# Substitutions in a minibinder against a DUF1559 domain-containing protein

The target is a DUF1559 domain-containing protein from a Lentisphaerota bacterium.

Target sequence: MLLPALSAARERARSASCINKLKQIGVAEMMYSTTNKDLIAVDVQKNYDIANTVTNGNLMTSNYPAFILVEGGYFGVDRPTSTIETQEQCERFYKCPSDTSNFTATTISYNYYVWKKAHSGWGTPEVAARFIIGRDNPGAMTWADCIWTTAPNHAVGANLLHLGGHVRGINSKPSDTVALAWGDRYRKVLDDISY

Starting binder sequence: GPEQVDKMSIEEIEAVVNGIAGQFFGTGKSAVELFSIPELEIYLEILQRAHARIDYSHAELKNNARMAIDEATLSIEYKKSQ

Predicted starting complex, target first:
């Protein structure tokens, strides 16, 4: 039985650790971009032209952003040489301390978002592209705590990594924003962009 | 009905999941705005049955189904709270 003040302090510490993991992902994306035409991690065989395909995912399988960053050694550690080492690095870099159910053998605690072109399919103004560092708006959100799920990483709030590398917190729960169409979730909640 | 999902091929399941996901995520309007609670409950049952049939060899499809389940569930919860 934790006192309310002690429980709140522990959750703030877990949120700070989660923020630091997202900052590390931002550094890994920057490292990836220096040798990959300024792109954030992406499987070029998949269609990222618009946001209506694999634009929201937390998969840790080959050819997805999370796998690409770990397998390529972009976190500043030796590349894994086995499935076991890959999983150990995934736990180190992609497991949010407050997550109870989103991290599994094939999924991670964070969703990632990448698409090449501003997306007009979600209304106006178009939702900004998040694909090329230095060209696309640095306020476009690229990685986030799991939010719109029945088991979010944090009961209230979420931490958001943006294309420019900064992390910010939002203070909301899924029921506050689920009535927004997905375009407005980006424009009003997720992106650090004046639309 | 939703029970028909139990007998579908993986290709048929993919078409159903992607069809519902398109309605939830691809129209420029929220599922809360577009659908009644009874409609969302039917979609949720379809999606839950579909998700149970998808194994991890189709991880992307399974994740798409999970996302749609979450959207339907949260939309129902929101509408019931209004």

None of these binders was made or tested, so every structure and binding effect is a prediction.

## Step 1: Y56D

What does Y56D do in a binder loop? It is predicted to stabilize the complex and gives the new reference. Tyr56 only grazes the target's Thr106, whereas Asp56 rests against it, and the binder's Ala59 now does too. The shorter side chain may let this region settle closer.

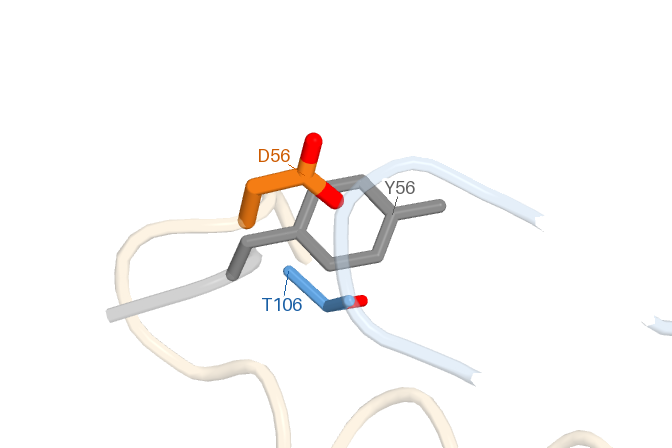
Y56D beside the target's Thr106, with the old side chain gray, the new one orange and target residues blue. Each close-up shows one of several predicted models, with close polar atoms joined by dashes; the text counts only contacts that most of the models share.

## Step 2: L74E/Y78L

How does the binder's helix 4 respond to L74E/Y78L? The pair is predicted to destabilize the complex greatly and is dropped. Leu74 lies against the target's Trp148, Thr149, Pro174 and Val178; Glu74 loses Trp148, and the binder shifts. Leu78 keeps the tyrosine's partners, target Val178 and Ala179. Putting a charge on a largely nonpolar patch is a plausible cost, though either substitution could contribute.

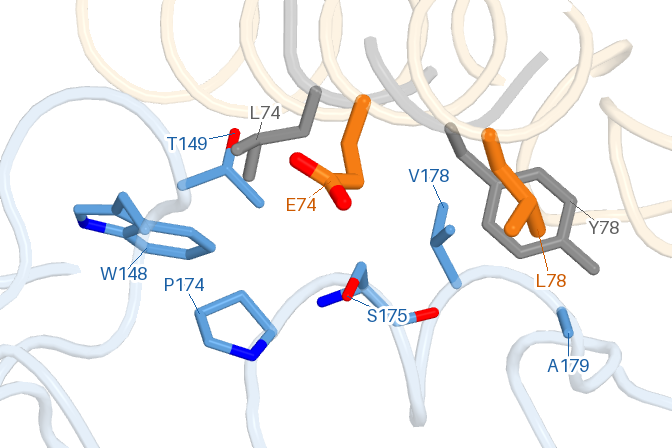
L74E/Y78L with the target's Trp148, Thr149, Pro174, Val178 and Ala179.

## Step 3: G26F/T27K

What comes of G26F/T27K, in the loop after the binder's helix 2? Together they are predicted to stabilize the complex, and this design becomes the reference. Neither original residue has a lasting target contact. Phe26 now leans on the target's Trp122, which Lys27 just brushes. Elsewhere, binder Glu71 gains a hydrogen bond to target Trp182, while binder Leu74 leaves target Pro174. Aromatic packing is an appealing explanation, but the substitutions are not tested separately.

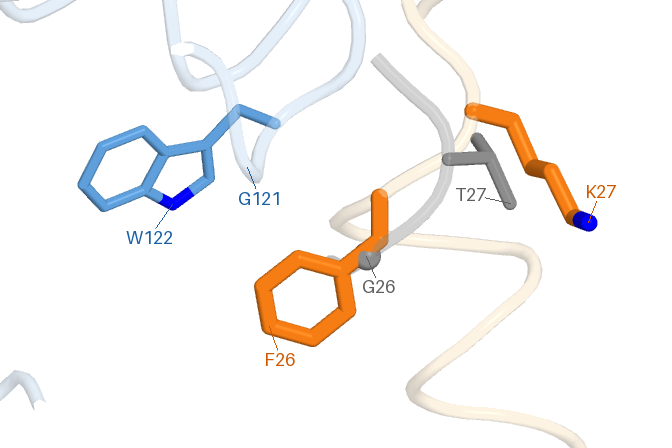
G26F/T27K near the target's Gly121 and Trp122.

## Step 4: F24Y

Does F24Y, which adds a hydroxyl in the binder's helix 2, make a difference? It is predicted to destabilize the complex, so the phenylalanine stays. Phe24 makes only glancing contact with the target's Trp182, and Tyr24 has no steady partner on the target. So small a change in contacts does little to explain the result.

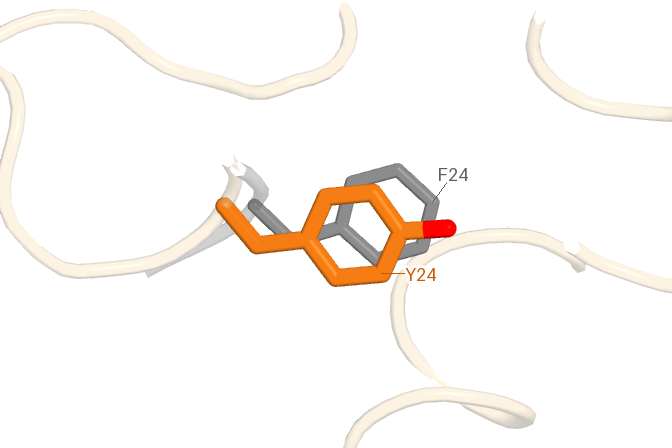
F24Y, with no target residue near enough to be drawn.

## Step 5: S75W/Y78I

What follows from S75W/Y78I in helix 4? Strong destabilization is predicted, and the reference stands. Trp75 presses against the target's Val178, which Ser75 hardly reaches. Ile78 also contacts Val178 but gives up the tyrosine's contact with target Ala179. The bulky tryptophan may fit poorly, or the aromatic ring at 78 may be missed.

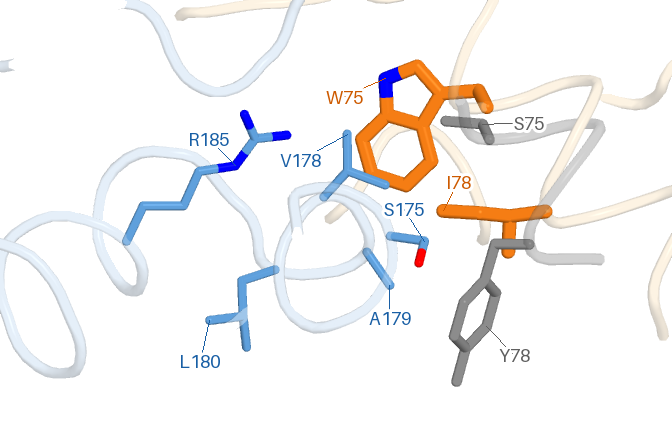
S75W/Y78I with the target's Ser175, Val178, Ala179, Leu180 and Arg185.

## Step 6: D70R/L74V

How does the binder fare with D70R/L74V? The combination is predicted to destabilize the complex and is set aside. Asp70 hydrogen-bonds to the target's Thr149, while the longer, oppositely charged Arg70 bonds to target Asn52 and Asn111 instead. Val74 retains target Trp148 and Thr149 and adds Val178. The binder moves, and its Glu71 loses the bond to target Trp182, so the new contacts may come at the expense of a better placement.

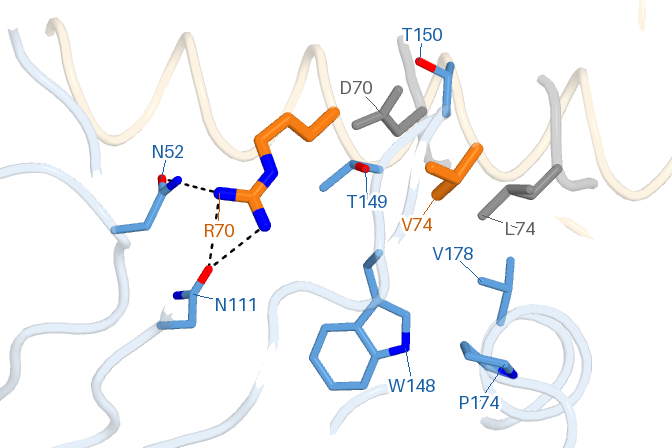
D70R/L74V among the target's Asn52, Asn111, Trp148, Thr149 and Val178.

## Step 7: S30A

What happens when S30A removes a hydroxyl from a binder loop? The complex is predicted to be destabilized, and Ser30 is kept. The serine hydrogen-bonds to the backbone of the target's Ala179. Alanine touches Ala179 and Leu180, but its methyl group cannot form that bond. Binder Glu71 also loses its bond to target Trp182. New contacts from binder Asn63 and Met67 apparently do not compensate.

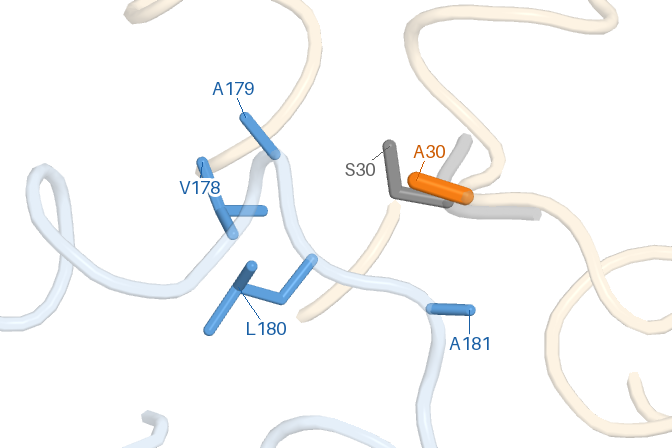
S30A beside the target's Val178, Ala179, Leu180 and Ala181.

## Step 8: A59S/D70L

What is the effect of A59S/D70L, both in helix 4? A large destabilization is predicted, so neither is carried forward. Ser59 trades the alanine's contact with target Thr106 for a hydrogen bond to target Tyr64. Leu70 still touches target Thr149 but cannot hydrogen-bond to it as aspartate does. The bond from binder Glu71 to target Trp182 also disappears. The lost polar contacts may matter, but the two substitutions' effects cannot be separated.

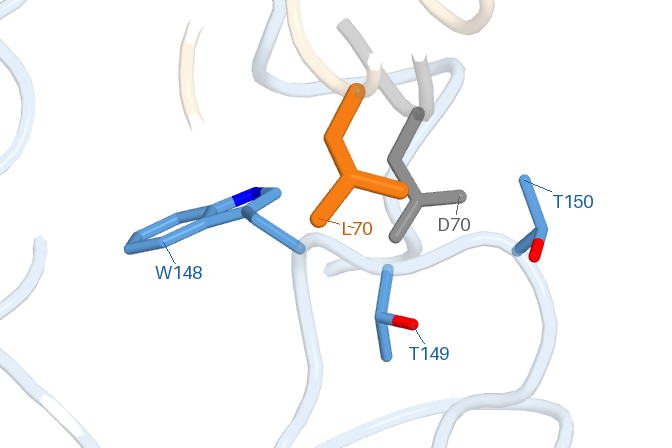
D70L with the target's Trp148, Thr149 and Thr150.

## Step 9: A59P

And A59P on its own? It is predicted to destabilize the complex, leaving the reference unchanged. Pro59 lies against the target's Asn56 instead of Thr106. Both replacements for Ala59 lose Thr106, which suggests that this contact is useful. Proline also restricts the backbone and may alter this end of helix 4.

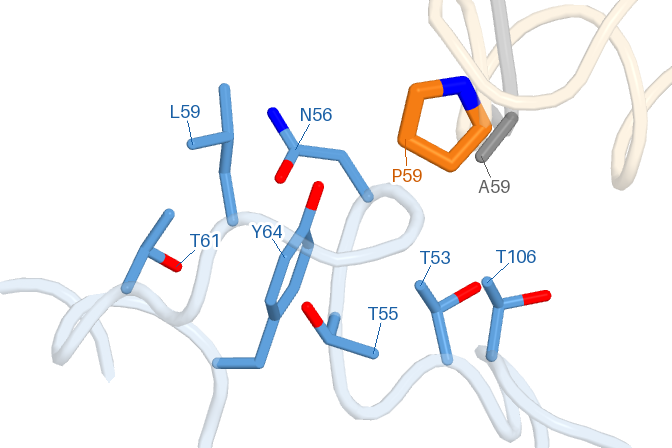
A59P near the target's Thr55, Asn56, Tyr64 and Thr106.

## Step 10: F26H/D70S

Where does F26H/D70S lead? This pair is predicted to destabilize the complex and is not adopted. His26, more polar than phenylalanine, merely skims the target's Gly121 and Trp122. Ser70 remains against target Thr149 without the aspartate's hydrogen bond. Each substitution loosens a contact, so either could be responsible.

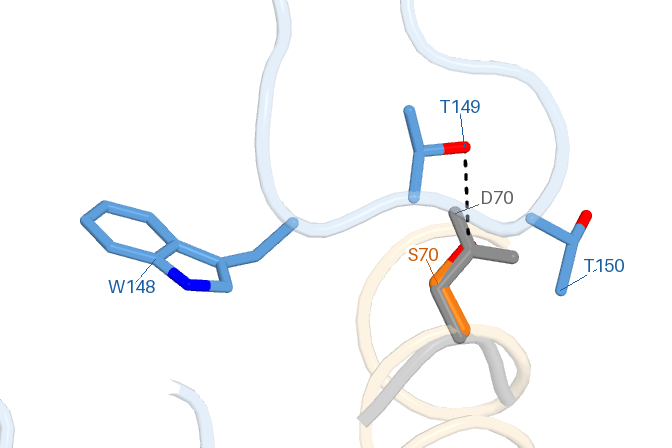
D70S beside the target's Trp148, Thr149 and Thr150.

## Step 11: F26H/S30D

What if the histidine has a different companion, in F26H/S30D? The design is predicted to destabilize the complex severely and is discarded. His26 loses the target's Trp122 altogether. Asp30 meets target Ala181 and forms a salt bridge with Arg185, but gives up the bond to the Ala179 backbone. Binder Val32 leaves Ala179 too, and binder Glu71 loses its bond to target Trp182. Ser30 probably donates its hydrogen bond, which a charged aspartate cannot do.

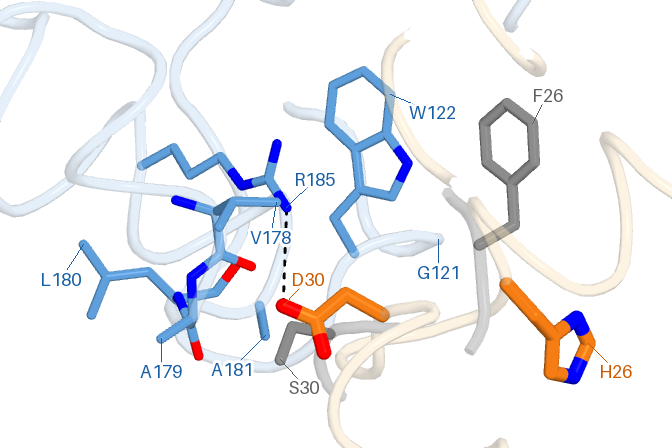
F26H/S30D with the target's Gly121, Trp122, Ala179, Ala181 and Arg185.

## Step 12: F26W/D70E

What do the larger side chains of F26W/D70E bring? They are predicted to destabilize the complex, so the reference holds. Trp26 spreads over the target's Tyr48, Ile50, His119 and Trp122. Glu70 keeps the hydrogen bond to target Thr149 and also bonds to Thr150. These richer contacts do not explain the outcome, and they show that touching more of the target need not improve a design.

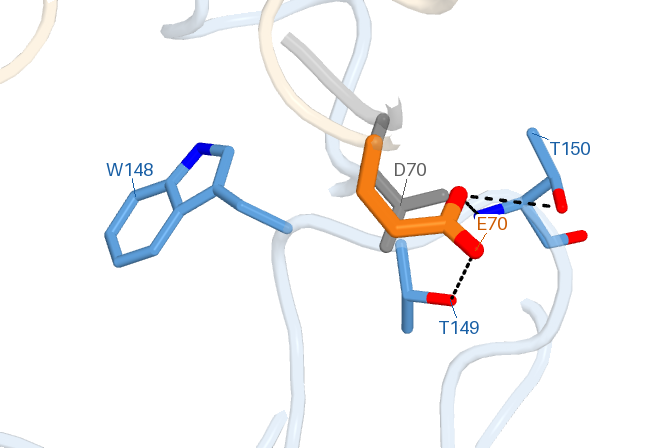
D70E near the target's Trp148, Thr149 and Thr150.

## Step 13: K7S/G28P

What about K7S/G28P, in the binder's helix 1 and the loop after helix 2? The pair is predicted to stabilize the complex and is carried into a new reference. Position 7 has no steady target contact before or after. Gly28 grazes the target's Ala181, while Pro28 also lightly touches Gly121, Trp122 and Gly123. Binder Ser30 now nestles against Ala181. Proline may stiffen the loop in a useful shape, although a contribution from Ser7 cannot be excluded.

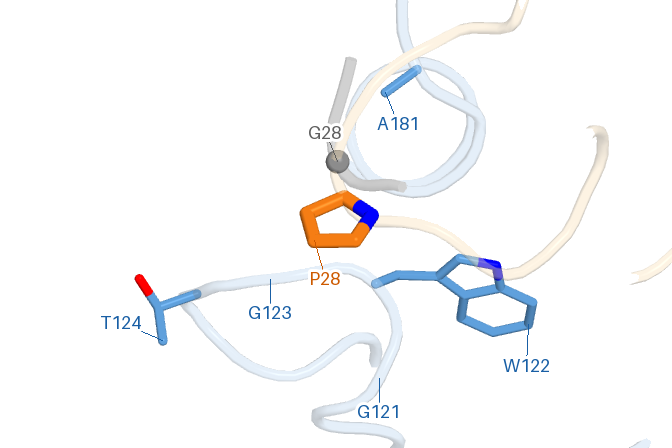
G28P with the target's Gly121, Trp122, Gly123 and Ala181.

## Step 14: E71M

How does E71M, which removes a charge from helix 4, turn out? It is predicted to destabilize the complex, and the glutamate remains. Glu71 rests on the target's Trp182, hydrogen-bonds to it and forms a salt bridge with Arg185. Met71 contacts target Trp148 and Trp182 but makes neither polar interaction. That loss seems to outweigh new backbone bonds from binder Phe24 and Pro28 to Trp182.

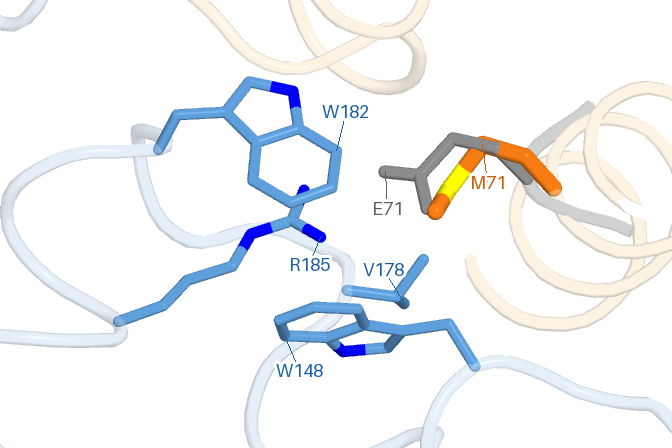
E71M among the target's Trp148, Val178, Trp182 and Arg185.

## Step 15: F26Q/E71D

What results from F26Q/E71D? Destabilization is predicted, and the pair is left out. In the current reference, Phe26 lies against the target's Tyr48, Ile50 and Trp122; Gln26 only brushes Tyr48, His119 and Gly121. Asp71 preserves the negative charge but scarcely reaches target Trp182 and Arg185. This suggests that length matters at 71, though the loss of the ring at 26 could also account for the result.

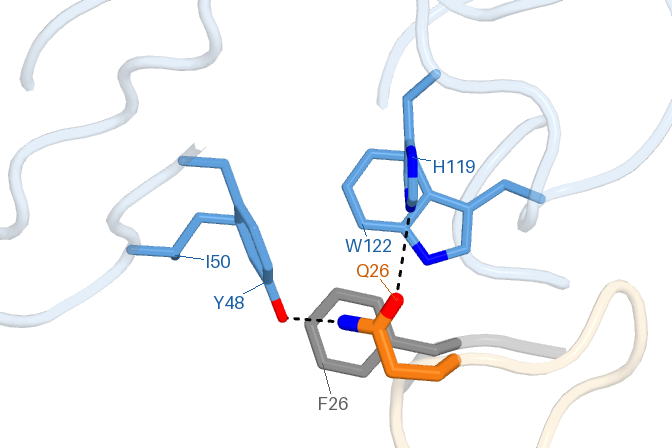
F26Q with the target's Tyr48, Ile50, His119 and Trp122.

## The resulting design

The best design is the reference from step 13, carrying K7S/G26F/T27K/G28P/Y56D. It is predicted to form a far more stable complex than the starting binder, and its interface is modelled with confidence.

Final binder sequence: GPEQVDSMSIEEIEAVVNGIAGQFFFKPKSAVELFSIPELEIYLEILQRAHARIDDSHAELKNNARMAIDEATLSIEYKKSQ

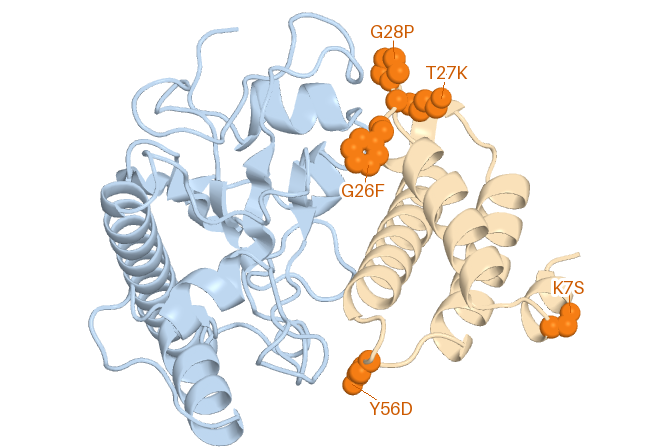
The whole final complex, with the target pale blue, the binder pale orange and the side chains that differ from the start as orange spheres.

## What this target wants from a binder

Around the binder's helix 2 and the following loop, the predictions favor Phe24, Phe26 against target Tyr48, Ile50 and Trp122, and Ser30 bonding to the target's Ala179 backbone. Lys27 and Pro28 belong to favored pairs. Binder Phe25, never varied, contacts target Trp122 and Trp182.

Near the target's Thr106, they favor the binder's short Asp56 and Ala59. Along helix 4, they favor Asp70 bonding to target Thr149 and a glutamate at 71 reaching target Trp182 and Arg185. Leu74 covers target Trp148, and Tyr78 covers target Val178 and Ala179. The evidence for binder positions 26, 70, 74 and 78 comes only from paired substitutions.

The predictions argue against trading the polar bonds at 30 and 71 for nonpolar contact, and against tyrosine at 24 or proline at 59. More tentatively, they disfavor a charge at 74, bulk at 75, and polar or larger replacements for Phe26.